Biochemist: The target is barrier-to-autointegration factor: MTTSQKHQDFVAEPIGDKSLGTLVGIGDVLGRKLEDKGFDKAYVVLGQFLVLKDLFREWLKDTCGANAKQSRDCYGCLKEWCDAFL

The starting nanobody, numbered sequentially rather than by an antibody scheme, is: EVQLVESGGRLVRTGGSLRLSCAASGYTDDYYVDGWFRQAPGKEREVVAAIASDGSAPWYADSVKGRFTISRDNAKNTVYLQMNSLKPEDTAVYYCARLVLRYRGGRFTRAVKYWGQGTQVTVSS

This is the structural model for those sequences.
Amino acid sequence: MTTSQKHQDFVAEPIGDKSLGTLVGIGDVLGRKLEDKGFDKAYVVLGQFLVLKDLFREWLKDTCGANAKQSRDCYGCLKEWCDAFL
Amino acid sequence: EVQLVESGGRLVRTGGSLRLSCAASGYTDDYYVDGWFRQAPGKEREVVAAIASDGSAPWYADSVKGRFTISRDNAKNTVYLQMNSLKPEDTAVYYCARLVLRYRGGRFTRAVKYWGQGTQVTVSS
Repeated sequence: MTTSQKHQDFVAEPIGDKSLGTLVGIGDVLGRKLEDKGFDKAYVVLGQFLVLKDLFREWLKDTCGANAKQSRDCYGCLKEWCDAFL
Repeated sequence: EVQLVESGGRLVRTGGSLRLSCAASGYTDDYYVDGWFRQAPGKEREVVAAIASDGSAPWYADSVKGRFTISRDNAKNTVYLQMNSLKPEDTAVYYCARLVLRYRGGRFTRAVKYWGQGTQVTVSS
């Protein structure tokens, strides 16, 4: 089992004001859907993750239509980032 | 520093409605997400609704969708939970929480979660 380069890049540094596209599993399509709902930066999505915890993947599916892989990957990079930096 | 005070919890009949308020004191320019959580006797605390400070769409747990509405009055620094079509299963202590993401110097410096003391909602059959 390996993590992607995108995952390794995301967890290697502070989140700052990174765009949605830096989140693993979030490409142009899902990113635009998130922006339409007002979620326009990676740290904004991090806020949802920290509030919702185990329900974050349901939130992501409900909000931008993420499939199972996309939501798992996004959850994983945020959780690993939080474990490292928080 | 943020302090949260919930109010509005009481005994209501099945099918009734109730509005909870969460007054926040303290001001921040930081991004934050407010949530309503509930804890029934013998159960873990669960999130029922969330709303962010930036006007993004609110979110609801499946168990309350269509019945509960979270809203925010920025002028009063207050978050509301409108609860309609109440069921005995909604009986719980309801807490509001605010998660603040402190962002300084182009970087995220910490996350702080503030909790209220809770307000009891009891739904009788």

Structural biologist: Every structure and outcome here is a computed prediction, with no laboratory measurement behind it.

Biochemist: How would A57Y, in the binder's CDR2, change the interaction?

Structural biologist: It is predicted to weaken it. A57 rests against target K37, and their backbones share a hydrogen bond. With tyrosine, no reliable binding pose emerges, and the contacts don't reveal why. The starting design remains the template, meaning the best so far.

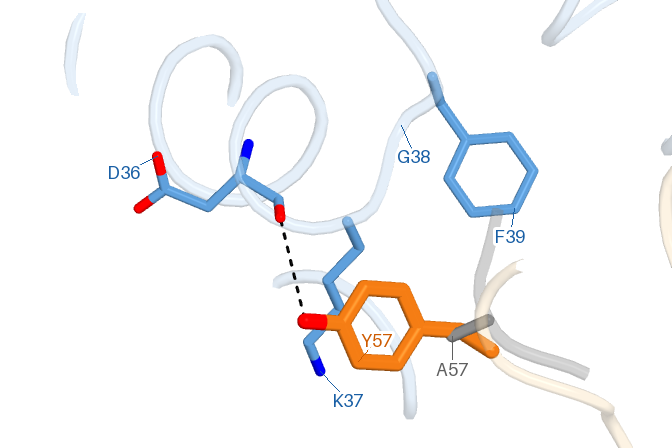
A57Y, with the old side chain in gray, the new in orange, and target D36, K37, G38 and F39 in blue. These views use one predicted model apiece and draw its polar contacts as dashes; the text goes by what most predictions agree on, which may be fewer bonds.

Biochemist: Does Y31E+W59S strengthen or weaken the complex?

Structural biologist: It weakens the modelled complex greatly, leaving the pose uncertain. In CDR1, Y31 lies against target Y43 and V44. In CDR2, W59 nestles against target L52, L55 and W59 and hydrogen-bonds to target D62. Both aromatic side chains go at once, so neither loss can be singled out.

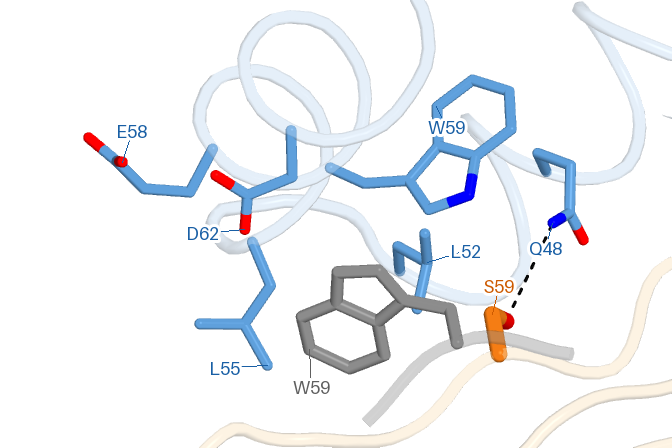
W59S beside target L52, L55, W59 and D62.

Biochemist: Does S56G make this a better binder?

Structural biologist: Yes, by prediction, and it joins the template. S56 in CDR2 presses on target G38 and F39, whereas glycine only grazes that stretch. Dropping the side chain may let the loop settle more comfortably.

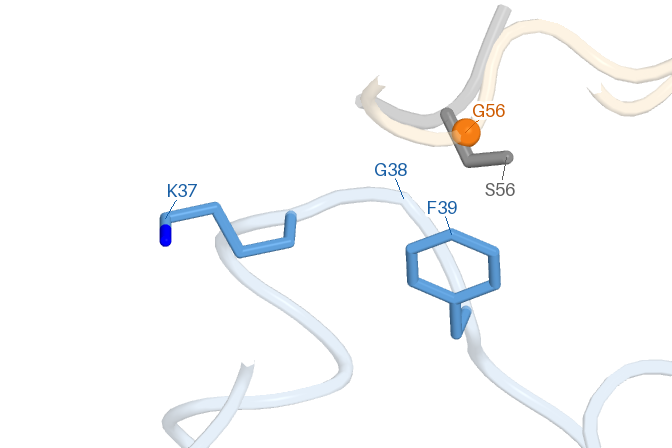
S56G beside target K37, G38 and F39.

Biochemist: How does W59E stack up against the template?

Structural biologist: Far behind in predicted binding, with no dependable pose. Glutamate probably suits the target's L52, L55 and W59 poorly, offering charge where tryptophan offers a broad nonpolar face.

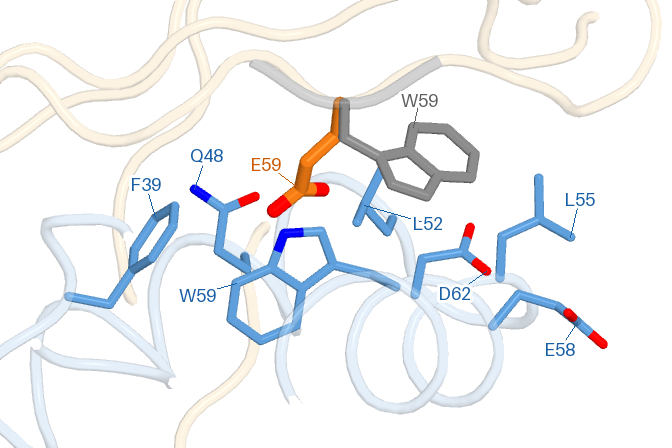
W59E overlaid on the template's pose, near target L52, L55, E58, W59 and D62.

Biochemist: Is V33L+A57S harmful or helpful?

Structural biologist: Very harmful in the prediction, which cannot place the binder confidently. V33 in CDR1 fits against target G47 and V51, while A57 meets target K37. Leucine might crowd its site, but this step cannot separate the replacements.

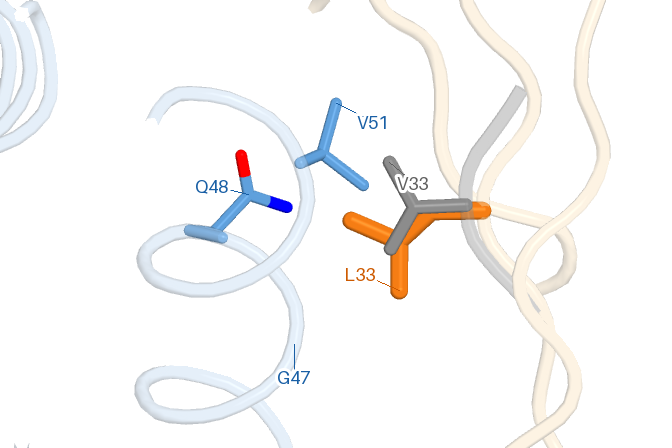
V33L beside target G47, Q48 and V51.

Biochemist: What would L99V+F108V, both in CDR3, do to the interaction?

Structural biologist: They are expected to strengthen it, and both carry forward. V99 keeps leucine's contacts with target L50 and V51. F108 leans on target I15 and Y43, whereas V108 meets target W81 and forms a backbone hydrogen bond with I15. The loop may seat better, though either replacement could be responsible.

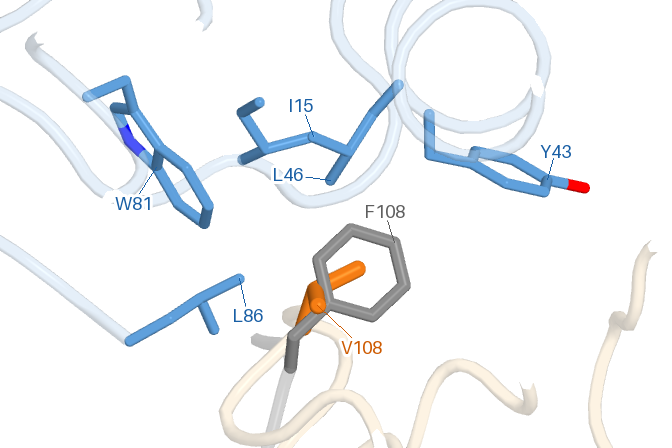
F108V among target I15, Y43, L46 and W81.

Biochemist: Does W59L tighten or loosen the complex?

Structural biologist: It loosens the predicted complex severely, and no clear pose remains. Leucine is hydrophobic, but presumably cannot span target L52, L55 and W59 as tryptophan does, and its side chain cannot hydrogen-bond to target D62.

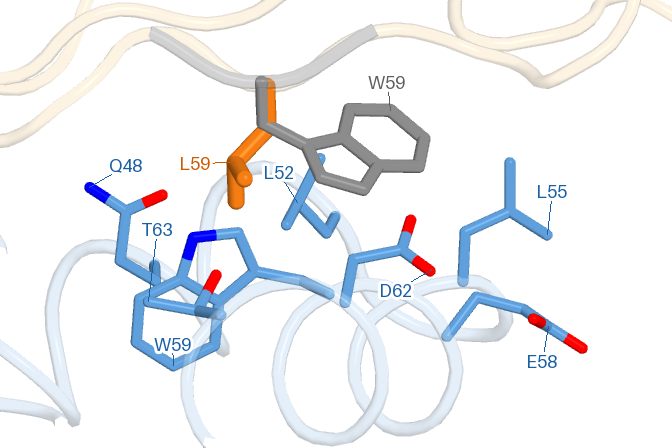
W59L overlaid on the template's pose, near target L52, L55, W59 and D62.

Biochemist: Is the binder better with A111L?

Structural biologist: No, it is predicted to be much worse. A111 in CDR3 just brushes target L50 and L86. Leucine packs against both, but binder V108 loses its backbone bond to target I15, suggesting that the added bulk displaces the loop.

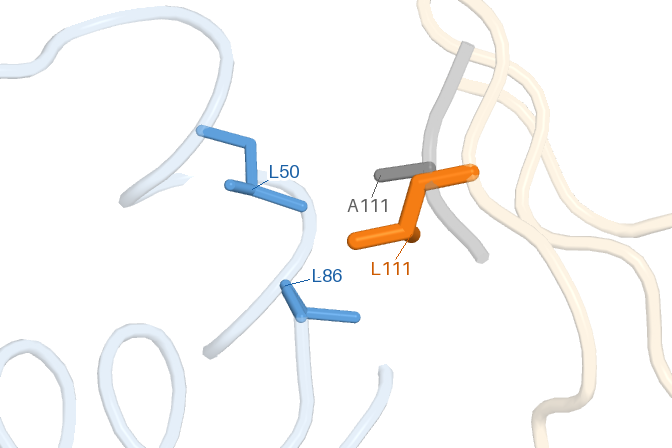
A111L beside target L50 and L86.

Biochemist: Where does Y31V stand against the template?

Structural biologist: Far behind in computed binding. Y31 contacts target Y43 and V44 and hydrogen-bonds to the V44 backbone. Valine retains only Y43, which binder L101 stops touching. The ring's reach seems to support this whole patch.

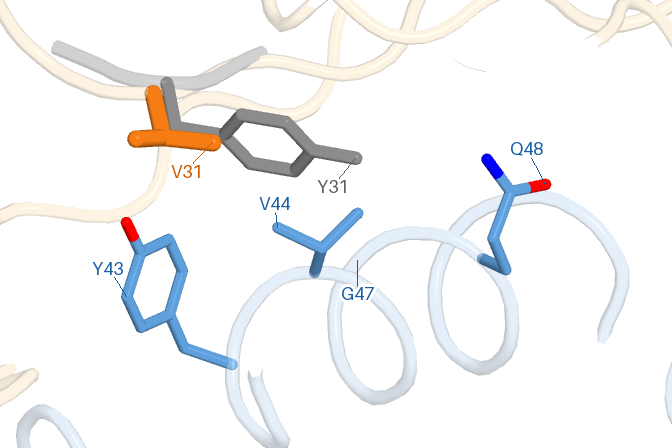
Y31V beside target Y43, V44, G47 and Q48.

Biochemist: Does Y103F hurt or help?

Structural biologist: It helps the modelled complex and enters the template. Either ring at this CDR3 position rests on target Y43, and binder Y31 loses its hydrogen bond to target V44, so the contacts don't explain the gain.

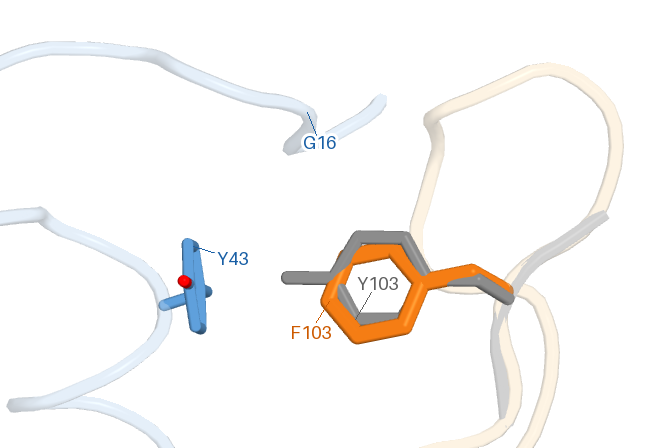
Y103F beside target G16 and Y43.

Biochemist: How would V33E alter the interaction?

Structural biologist: It is predicted to weaken it sharply, with no trustworthy pose. Valine covers target G47 and V51, a nonpolar surface where burying a longer, charged side chain is probably costly.

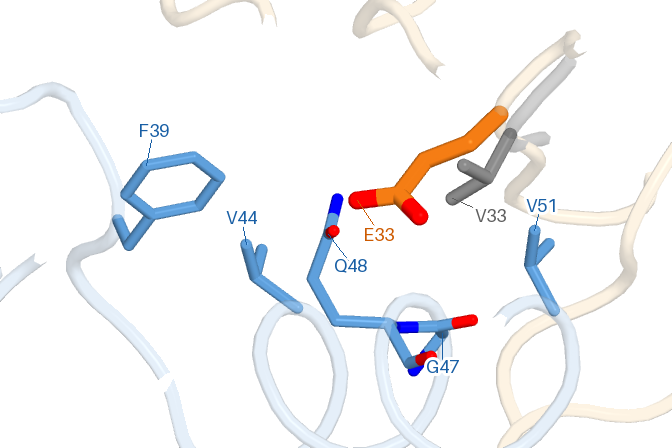
V33E overlaid on the template's pose, near target G47, Q48 and V51.

Biochemist: Does R107Y make the complex stronger or weaker?

Structural biologist: Stronger, as modelled, so the template takes it on. In CDR3, R107 contacts only target P14, while tyrosine extends across P14, I15 and G16. A flat ring plausibly covers this target loop better than a flexible, charged chain.

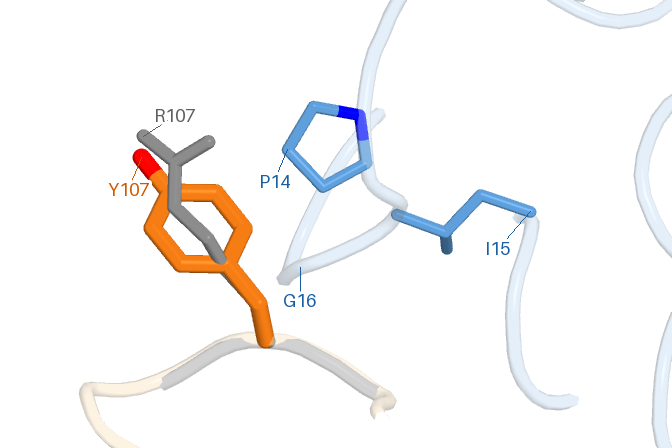
R107Y beside target P14, I15 and G16.

Biochemist: Does A57W improve the binder?

Structural biologist: No, predicted binding is about the same, so alanine stays. Tryptophan preserves both the packing and the backbone bond with target K37. Bulk alone therefore seems not to explain tyrosine's result here.

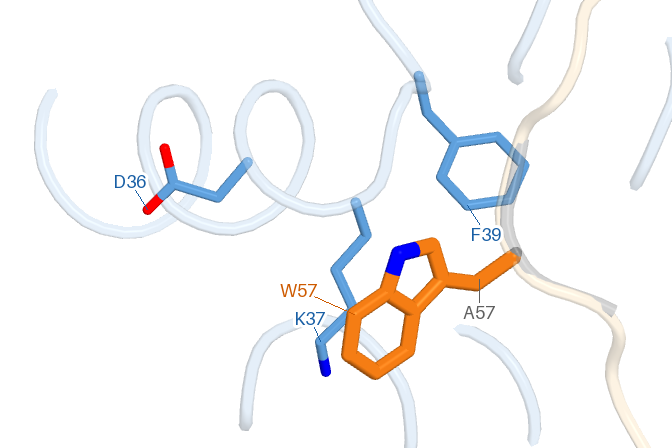
A57W beside target D36, K37 and F39.

Biochemist: How does F103R compare with the template?

Structural biologist: Roughly level in predicted binding, and phenylalanine remains. Arginine keeps the contact with target Y43, adding a salt bridge to target D17 and a hydrogen bond to the target's G16 backbone. Binder Y31 also regains its bond to target V44. The cost of stripping water from these polar groups may cancel the benefit.

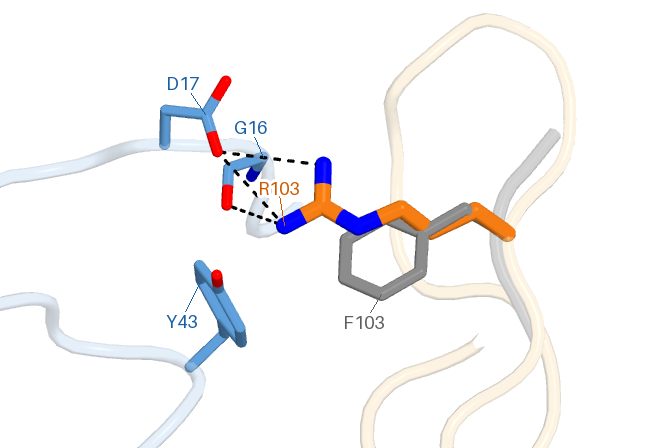
F103R beside target G16, D17 and Y43.

Biochemist: Is K113R helpful or harmful?

Structural biologist: Neither, by prediction, so it isn't kept. K113 in CDR3 scarcely reaches target L50. Arginine hydrogen-bonds to that residue's backbone but approaches target K53, where repulsion may offset the bond.

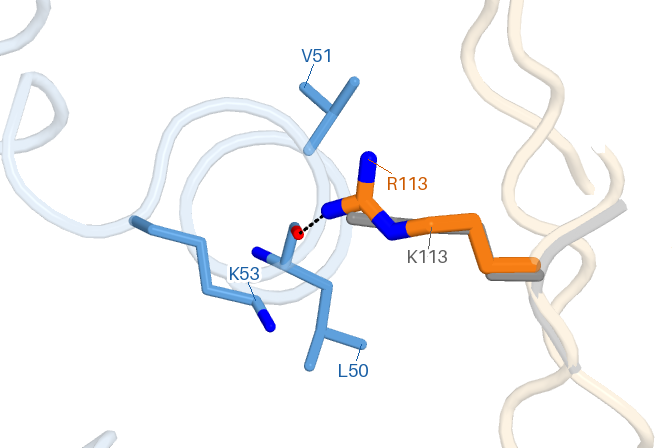
K113R beside target L50, V51 and K53.

Biochemist: And how would K113D change the interaction?

Structural biologist: Little change is expected, and lysine stays. Its glancing touch on target L50 gives way to no consistent contact, suggesting a peripheral position that tolerates either charge.

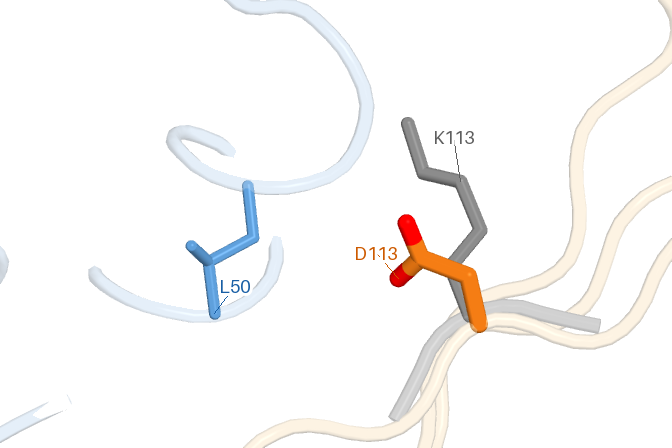
K113D near target L50.

Biochemist: Does L101I strengthen or weaken the complex?

Structural biologist: It does neither appreciably in the model, so leucine is retained. This CDR3 side chain keeps target L46 and trades target Y43 for L50, while binder V108 gains packing against target I15. That looks like an even exchange of hydrophobic contact.

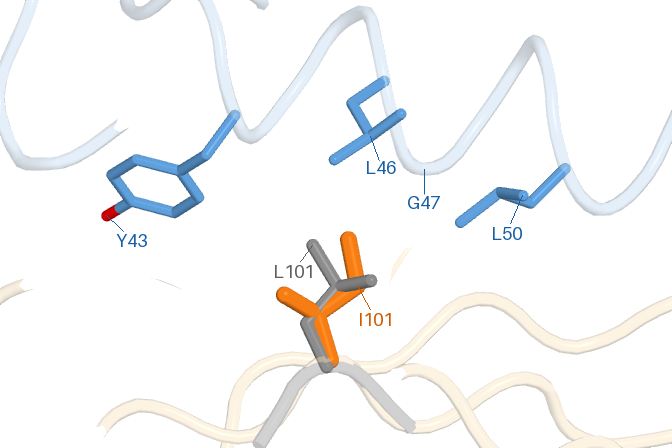
L101I among target Y43, L46, G47 and L50.

Biochemist: Does W59A+V108F give a better binder?

Structural biologist: No, a far worse one by prediction. Alanine still touches target L52 and W59 but loses L55 and the hydrogen bond to target D62. F108 spreads over target I15, L46, W81 and L86 but lacks valine's backbone bond to I15. Elsewhere, binder F37 picks up target V51, while binder L101 and Y107 lose target L46 and I15 respectively. Earlier steps make the missing tryptophan a suspect, though this pair doesn't isolate it.

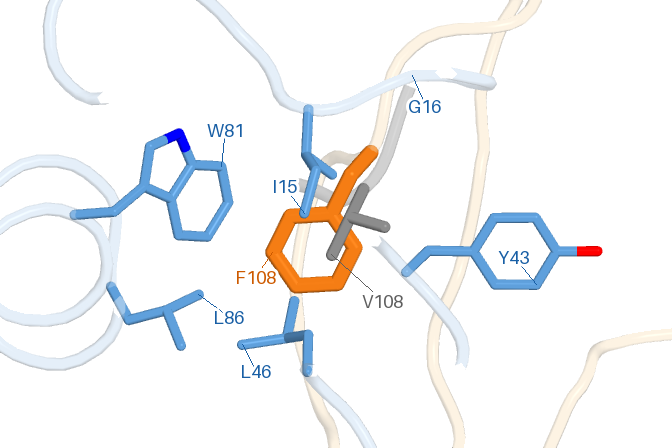
V108F among target I15, L46, W81 and L86.

Biochemist: Which design is best overall?

Structural biologist: The one carrying S56G+L99V+Y103F+R107Y+F108V, predicted to bind far better than the start, with a confidently modelled interface: EVQLVESGGRLVRTGGSLRLSCAASGYTDDYYVDGWFRQAPGKEREVVAAIASDGGAPWYADSVKGRFTISRDNAKNTVYLQMNSLKPEDTAVYYCARVVLRFRGGYVTRAVKYWGQGTQVTVSS

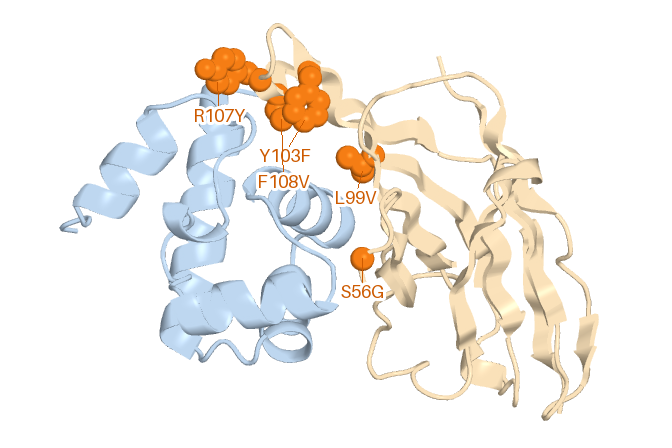
The whole final complex, with the target pale blue, the binder pale orange, and side chains that differ from the start as orange spheres.

Biochemist: What does this target want from a binder?

Structural biologist: The predictions favor well-fitted, largely nonpolar side chains against its helices: tryptophan at binder position 59 on target L52, L55 and W59, tyrosine at 31 on target Y43 and V44, and valine at 33 on target G47 and V51. In CDR2 they also favor glycine at 56, while alanine or tryptophan at 57 keeps the backbone bond to target K37.

In CDR3 they favor tyrosine at 107 along the target's P14 to G16 loop, phenylalanine or arginine at 103, leucine or isoleucine at 101, and valines at 99 and 108, judged as a pair.

They argue against shrinking binder residues 31 or 59, putting glutamate at 33 or 59, tyrosine at 57, or leucine's bulk at 111. Extra polar contacts from 103 or 113 bring no clear predicted gain.